The target is a DUF5615 domain-containing protein from Cyanobacteriota, and the sequence used here may represent a single domain of it.

Target sequence: MRILFDQGTPAPLRRSLTAHVVSTAYEQGWSTVTNGDLIRLAEQQGFELLITTDTNLRYQQNLQERTIAILVLSTTSWPRIRAAADQVVEVVADLSAGDYCELRIP

Starting minibinder, 87 residues: MSIAEQIYETLVKIYKILGLDADEMFDSPKYPLKEDILRQAVYNVLEVIAGGGDDAEDKANKILSRLSEKQLKVILKNAKKILKEVQ

In silico complex, binder last:
Amino acid sequence: MRILFDQGTPAPLRRSLTAHVVSTAYEQGWSTVTNGDLIRLAEQQGFELLITTDTNLRYQQNLQERTIAILVLSTTSWPRIRAAADQVVEVVADLSAGDYCELRIP
Amino acid sequence: MSIAEQIYETLVKIYKILGLDADEMFDSPKYPLKEDILRQAVYNVLEVIAGGGDDAEDKANKILSRLSEKQLKVILKNAKKILKEVQ
């Protein structure tokens, strides 16, 4: 998959997703783009999955017909996400177009 | 030398000691980089350092050029504290 990380998703998580093509909002020049606009831009650029740490996204989301999958991580903490990287990999492997999933990182 | 060059040299020294674990030091309560953009810049520079190419410093400078002088000073201050701690 072509995967986009939002600004809050730690870039080192990419090391666990080598089966995919990962880009970050920082690399795209989208560091200040709001999440609503970010989803639209990601779809326009052909991204298939957005990984985000914006836990309020489901209350702000208005796209019932979107094709991009969304995975929400419950924290921005790299040490906590690193410890859960295998679970992130498993969830990503099971996602399909248009899916929305929230993953709690302990 | 410029602030960006000092950041690069400091991160190279940290990387030689900690390797890929260096990323976690910049997300610690003791030396927090509060803004996501600062952490992501450091993560990207460390990734370039880990890649080990002859153009690593040039790539690092391009990454850091997106930040203000104030932001670069915050990164450098925290990087120097981390280096002193791990030496």

The site on the target combines a stretch from Q7 to P12 that offers backbone hydrogen bonds and small nonpolar surfaces, the aromatic ring of Y26, a patch at W78 and P79, and the positively charged R14, R15 and R82. The starting binder meets it with helices 2, 3 and 4.

Each candidate makes one change to the incumbent, the best design so far. All structures and binding effects here are computed rather than measured, and they may be mistaken.

## Candidate 1: A41T

Here is the call for A41T: predicted binding is down. In the incumbent, A41 on binder helix 3 rests against target Y26. Threonine adds a branch and a hydroxyl, which may crowd the ring, although the variant cannot be placed reliably enough to tell. Alanine stays.

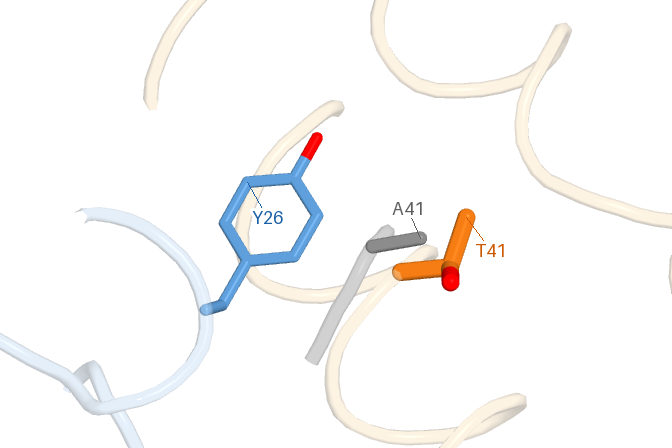
A41T beside target Y26, with the old side chain in gray, the new one in orange and the target residue in blue. These views use one predicted model apiece and draw its polar contacts as dashes; the text goes by what most predictions agree on, which may be fewer bonds.

## Candidate 2: D21S

The short version for D21S: much worse binding is expected. D21, on binder helix 2, forms a salt bridge with target R82. Serine is neutral and cannot supply that charge pairing, a plausible reason why no dependable bound arrangement emerges. The starting design remains the incumbent.

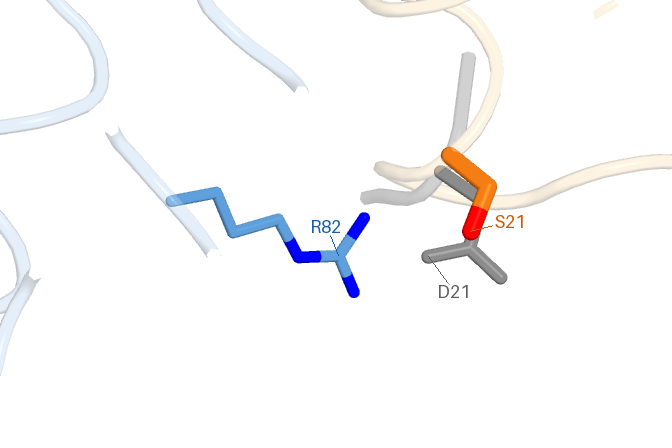
D21S shown with target R82.

## Candidate 3: R66S

The R66S variant's predicted affinity for the target decreases sharply. From binder helix 4, R66 lies against target Y26 and hydrogen-bonds to its backbone. Serine is probably too short for either job, though the variant's position on the target is uncertain. Arginine is kept.

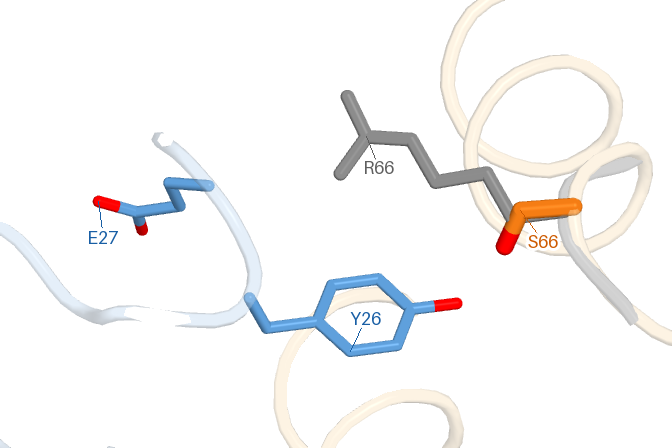
R66S laid onto the earlier design's pose, with target Y26 and E27.

## Candidate 4: I37H

Under I37H, binding to the target is expected to be far worse. I37, on binder helix 3, gives target Y26 a nonpolar surface to lean on. Histidine's flat, polar ring may be a poor substitute, but there is no trustworthy model of its contacts. The change is dropped.

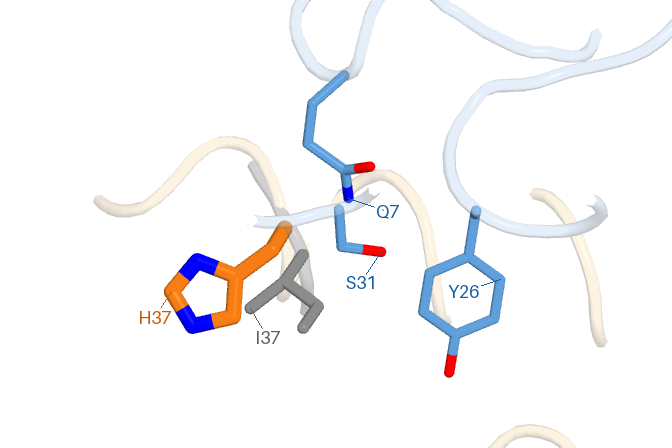
I37H among target Q7, Y26 and S31.

## Candidate 5: L20E

In terms of predicted binding, L20E is an improvement over the incumbent. L20, on binder helix 2, sits against target R15, and glutamate keeps that contact. No new salt bridge appears, so the gain may reflect a general attraction between the added negative charge and this arginine-rich part of the target. L20E is carried forward.

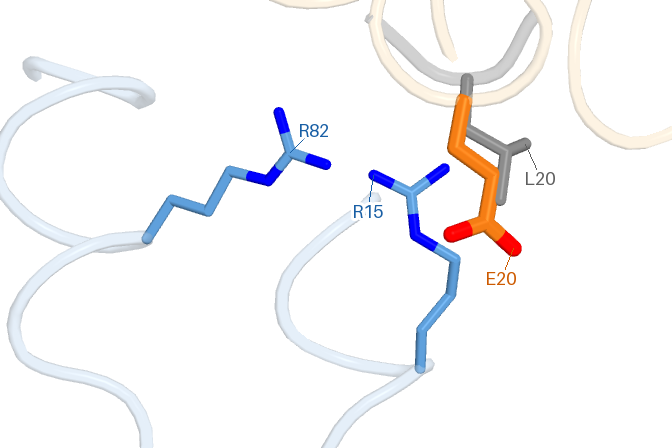
L20E with target R15 and R82.

## Candidate 6: R66E

With R66E in place, modelled binding falls. The binder's new glutamate makes a hydrogen bond to target Y26, but arginine's packing and its bond to the backbone are gone. Binder Q40 and A41 also lose their packing against Y26. Together with R66S, this suggests that the long arginine helps seat the tyrosine against the binder. The L20E design remains the incumbent.

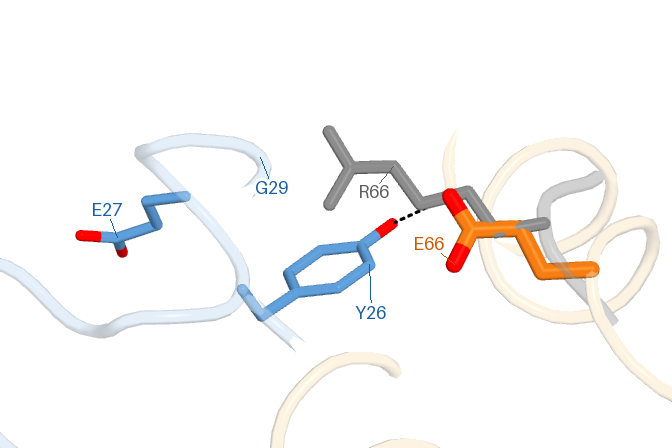
R66E near target Y26, E27 and G29.

## Candidate 7: A41W

Here is the prediction for A41W: binding is down steeply. Tryptophan puts a large double ring where the binder's methyl group meets target Y26, and the resulting complex is poorly defined. Since threonine also loses ground here, the likely lesson is that there is room only for a small side chain. Alanine is retained.

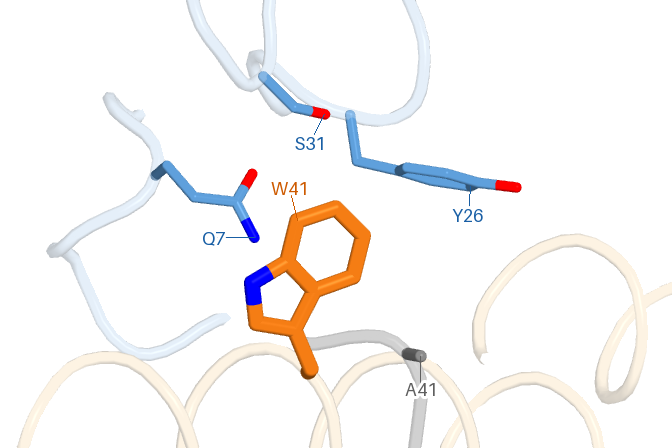
A41W with target Q7, Y26 and S31.

## Candidate 8: Y43R

The short version for Y43R: far weaker binding is predicted. Y43, on binder helix 3, covers target P10, A11 and P12. Aromatic rings pair well with proline rings, and a flexible, charged arginine presumably cannot reproduce that fit. The variant has no convincing placement, and tyrosine stays.

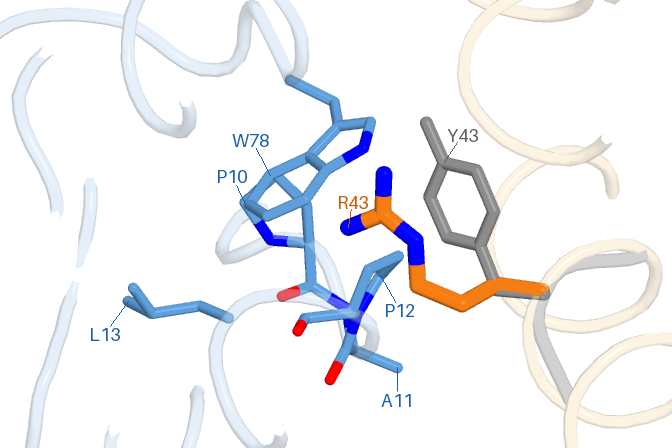
Y43R laid onto the earlier design's pose, with target P10, A11, P12, L13 and W78.

## Candidate 9: L67V

The L67V variant's computed affinity for the target increases. Position 67 lies in the binder loop just after helix 4, and leucine and valine alike only graze target Y26. The contacts do not explain the gain. L67V joins L20E in the incumbent.

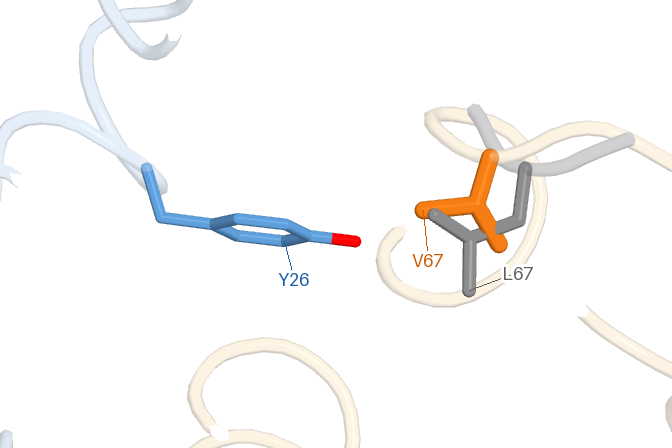
L67V beside target Y26.

## Candidate 10: Q40N

Under Q40N, predicted binding is much worse. Q40, on binder helix 3, hydrogen-bonds to the backbone of target Q7, T9 and A11 while resting against Y26. Asparagine keeps the bonds to Q7 and A11 but loses both the T9 bond and the Y26 contact. It carries the same amide on a chain one methylene shorter, so reach appears to matter. Glutamine is kept.

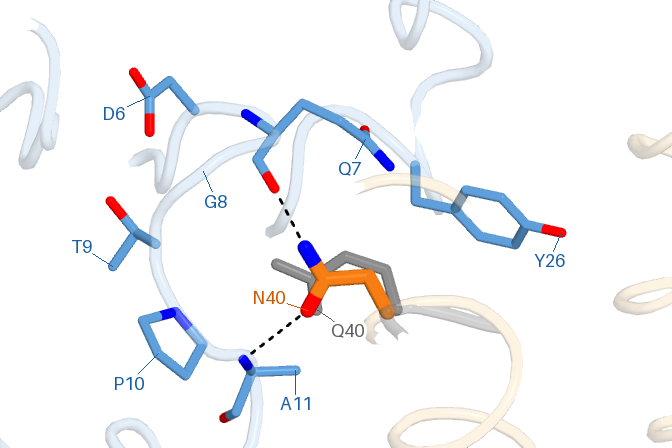
Q40N with target D6 through A11 and Y26.

## Candidate 11: Q40S

In terms of expected binding, Q40S is a long step backward from the incumbent. Serine is shorter still and has no amide, so it probably cannot span the gap from the binder to the target backbone and Y26. No reliable complex shows which contacts survive. The incumbent stands.

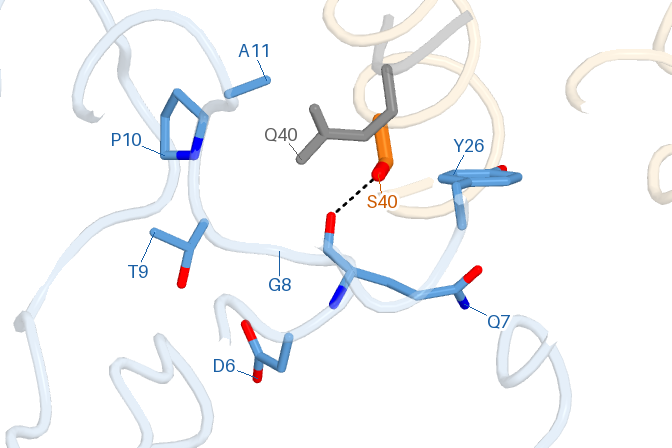
Q40S alongside target D6 through A11 and Y26.

## Candidate 12: N44K

With N44K in place, predicted binding falls sharply. N44, on binder helix 3, makes only glancing contact with target A11, R14, T24, Y26 and E27. Lysine might seem a partner for E27, but it could also bring a positive charge into a confined space near R14. The bound geometry is too uncertain to settle this, and the change is discarded.

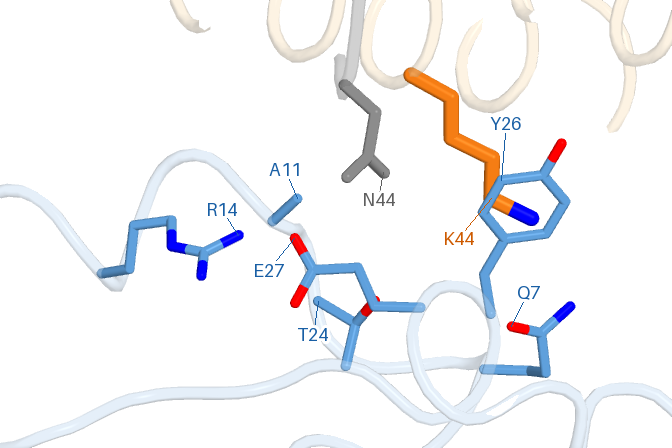
N44K among target Q7, A11, R14, T24, Y26 and E27.

## Candidate 13: E47Q

Here is the call for E47Q: computed binding is down by a wide margin. E47, on binder helix 3, forms a salt bridge with target R14. Glutamine has nearly the same shape without the charge, yet the variant finds no well-defined position on the target. This points to the charge as the useful feature. Glutamate stays.

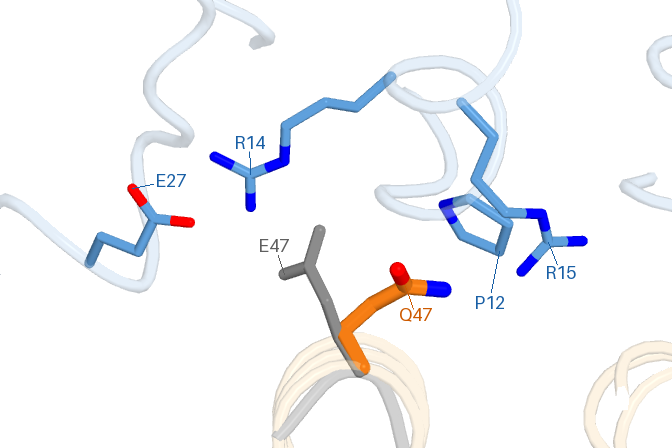
E47Q laid onto the earlier design's pose, with target P12, R14, R15 and E27.

## Candidate 14: D23V

The short version for D23V: a large loss of binding is expected. D23, on binder helix 2, touches target P12 and forms a salt bridge with R15. Valine could in principle suit the proline, but it offers the arginine no opposite charge, which probably accounts for the loss. Its contacts remain unresolved, and aspartate is retained.

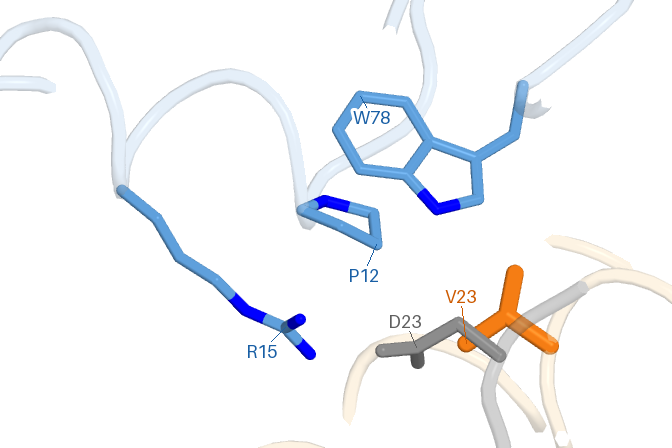
D23V with target P12, R15 and W78.

## Candidate 15: R39L

The R39L variant's predicted affinity decreases greatly. R39, on binder helix 3, merely brushes target T76, so its contacts do not explain why the leucine variant cannot be placed with any certainty. Perhaps the binder itself needs a long, polar side chain here. The incumbent is unchanged.

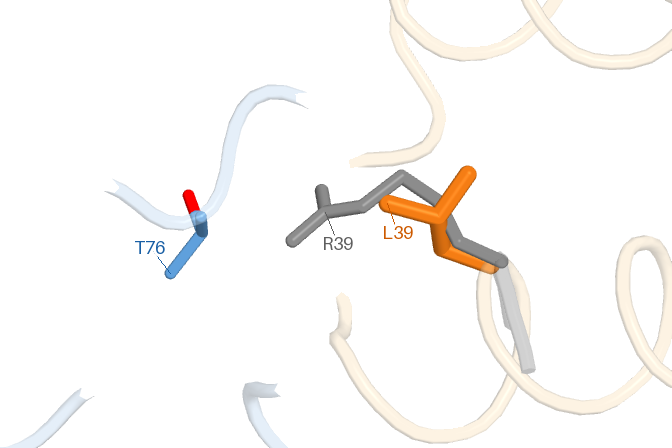
R39L beside target T76.

## Candidate 16: G53E

Under G53E, modelled binding is far worse. Neither glycine nor glutamate makes lasting contact with the target from this binder loop, so the interface offers no explanation. Glycine can adopt backbone angles that strain other residues, and replacing it may distort the turn between helices. Glycine is kept.

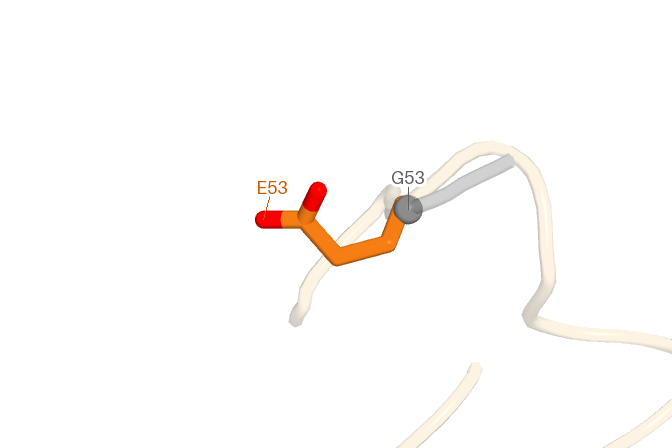
G53E, with no target residue close enough to be drawn.

## Candidate 17: N44L

In terms of predicted binding, N44L is a large improvement over the incumbent. Where asparagine only skims the surface, leucine settles against target A11, Y26 and E27. Its neighbors adjust too: binder I37 gains contact with target Q7 and S31, while binder Q40 gains contact with target P10 and gives up its hydrogen bond to the Q7 backbone.

Read alongside N44K, this suggests an underfilled space that welcomes nonpolar bulk but tolerates a positive charge poorly. N44L is carried forward with L20E and L67V.

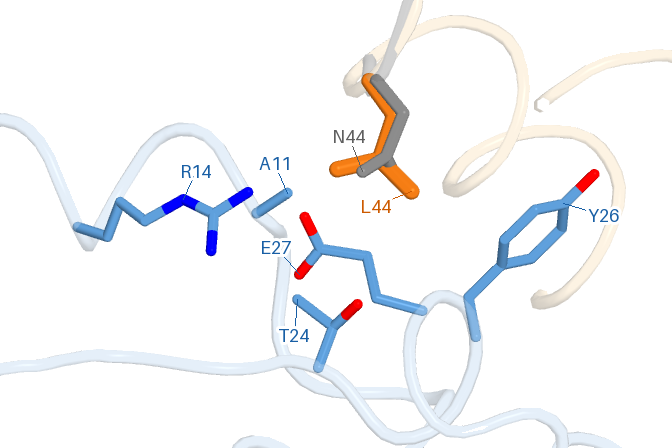
N44L among target A11, R14, T24, Y26 and E27.

## Candidate 18: R39K

With R39K in place, expected binding stays about level. Lysine, like the binder's arginine, has only a faint contact with target T76. The contrast with R39L, tried on an earlier incumbent, suggests that a long, positively charged side chain matters more than the particular group at its tip. With no gain, the incumbent keeps arginine.

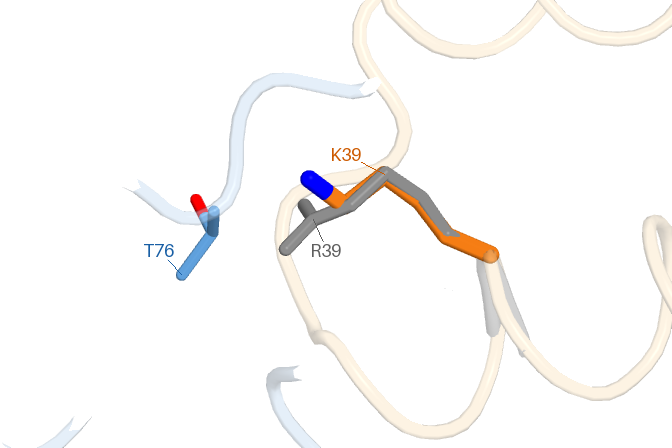
R39K beside target T76.

## The resulting design

The best design overall is candidate 17, which carries L20E+N44L+L67V and is predicted to bind far better than the start. Its interface is modelled with confidence, and in this complex binder V67 also rests against target Y26.

Final sequence: MSIAEQIYETLVKIYKILGEDADEMFDSPKYPLKEDILRQAVYLVLEVIAGGGDDAEDKANKILSRVSEKQLKVILKNAKKILKEVQ

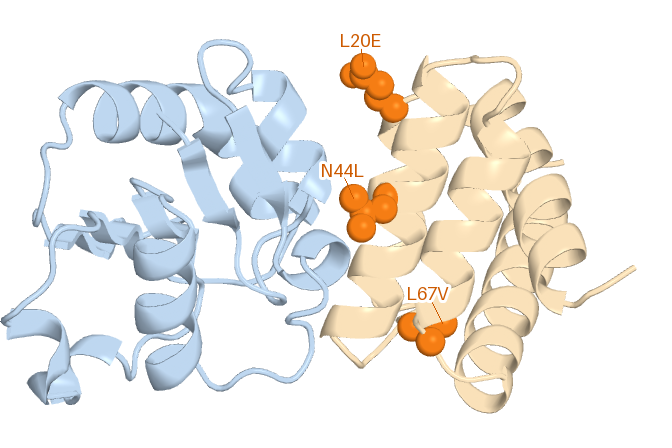
The whole final complex, with the target in pale blue, the binder in pale orange and the side chains of L20E+N44L+L67V as orange spheres.

## What this target wants

The predictions favor a close, largely nonpolar fit around target Y26. On the binder, that means a branched hydrocarbon at I37, a small residue at A41, leucine at 44 and valine at 67, with R66 both packing against the tyrosine and bonding to its backbone. Along the target's T9 to P12 stretch, they favor the full reach of binder Q40 for backbone hydrogen bonds and the aromatic ring of binder Y43 over the prolines.

They also favor acidic side chains facing the target's arginines: binder E47 with target R14, binder E20 and D23 with target R15, and binder D21 with target R82. Binder E24, D27, D36 and I63 contribute contacts as well, though no candidate tests them.

The changes to avoid, by these predictions, are neutralizing binder positions 21, 23 or 47, enlarging 41, shortening 40, and trading R66 for a short or acidic residue. Histidine at 37 and a positive charge at 43 or 44 are also disfavored. Finally, little contact does not mean freedom to change: the predictions favor keeping a long basic residue at binder position 39 and glycine at 53.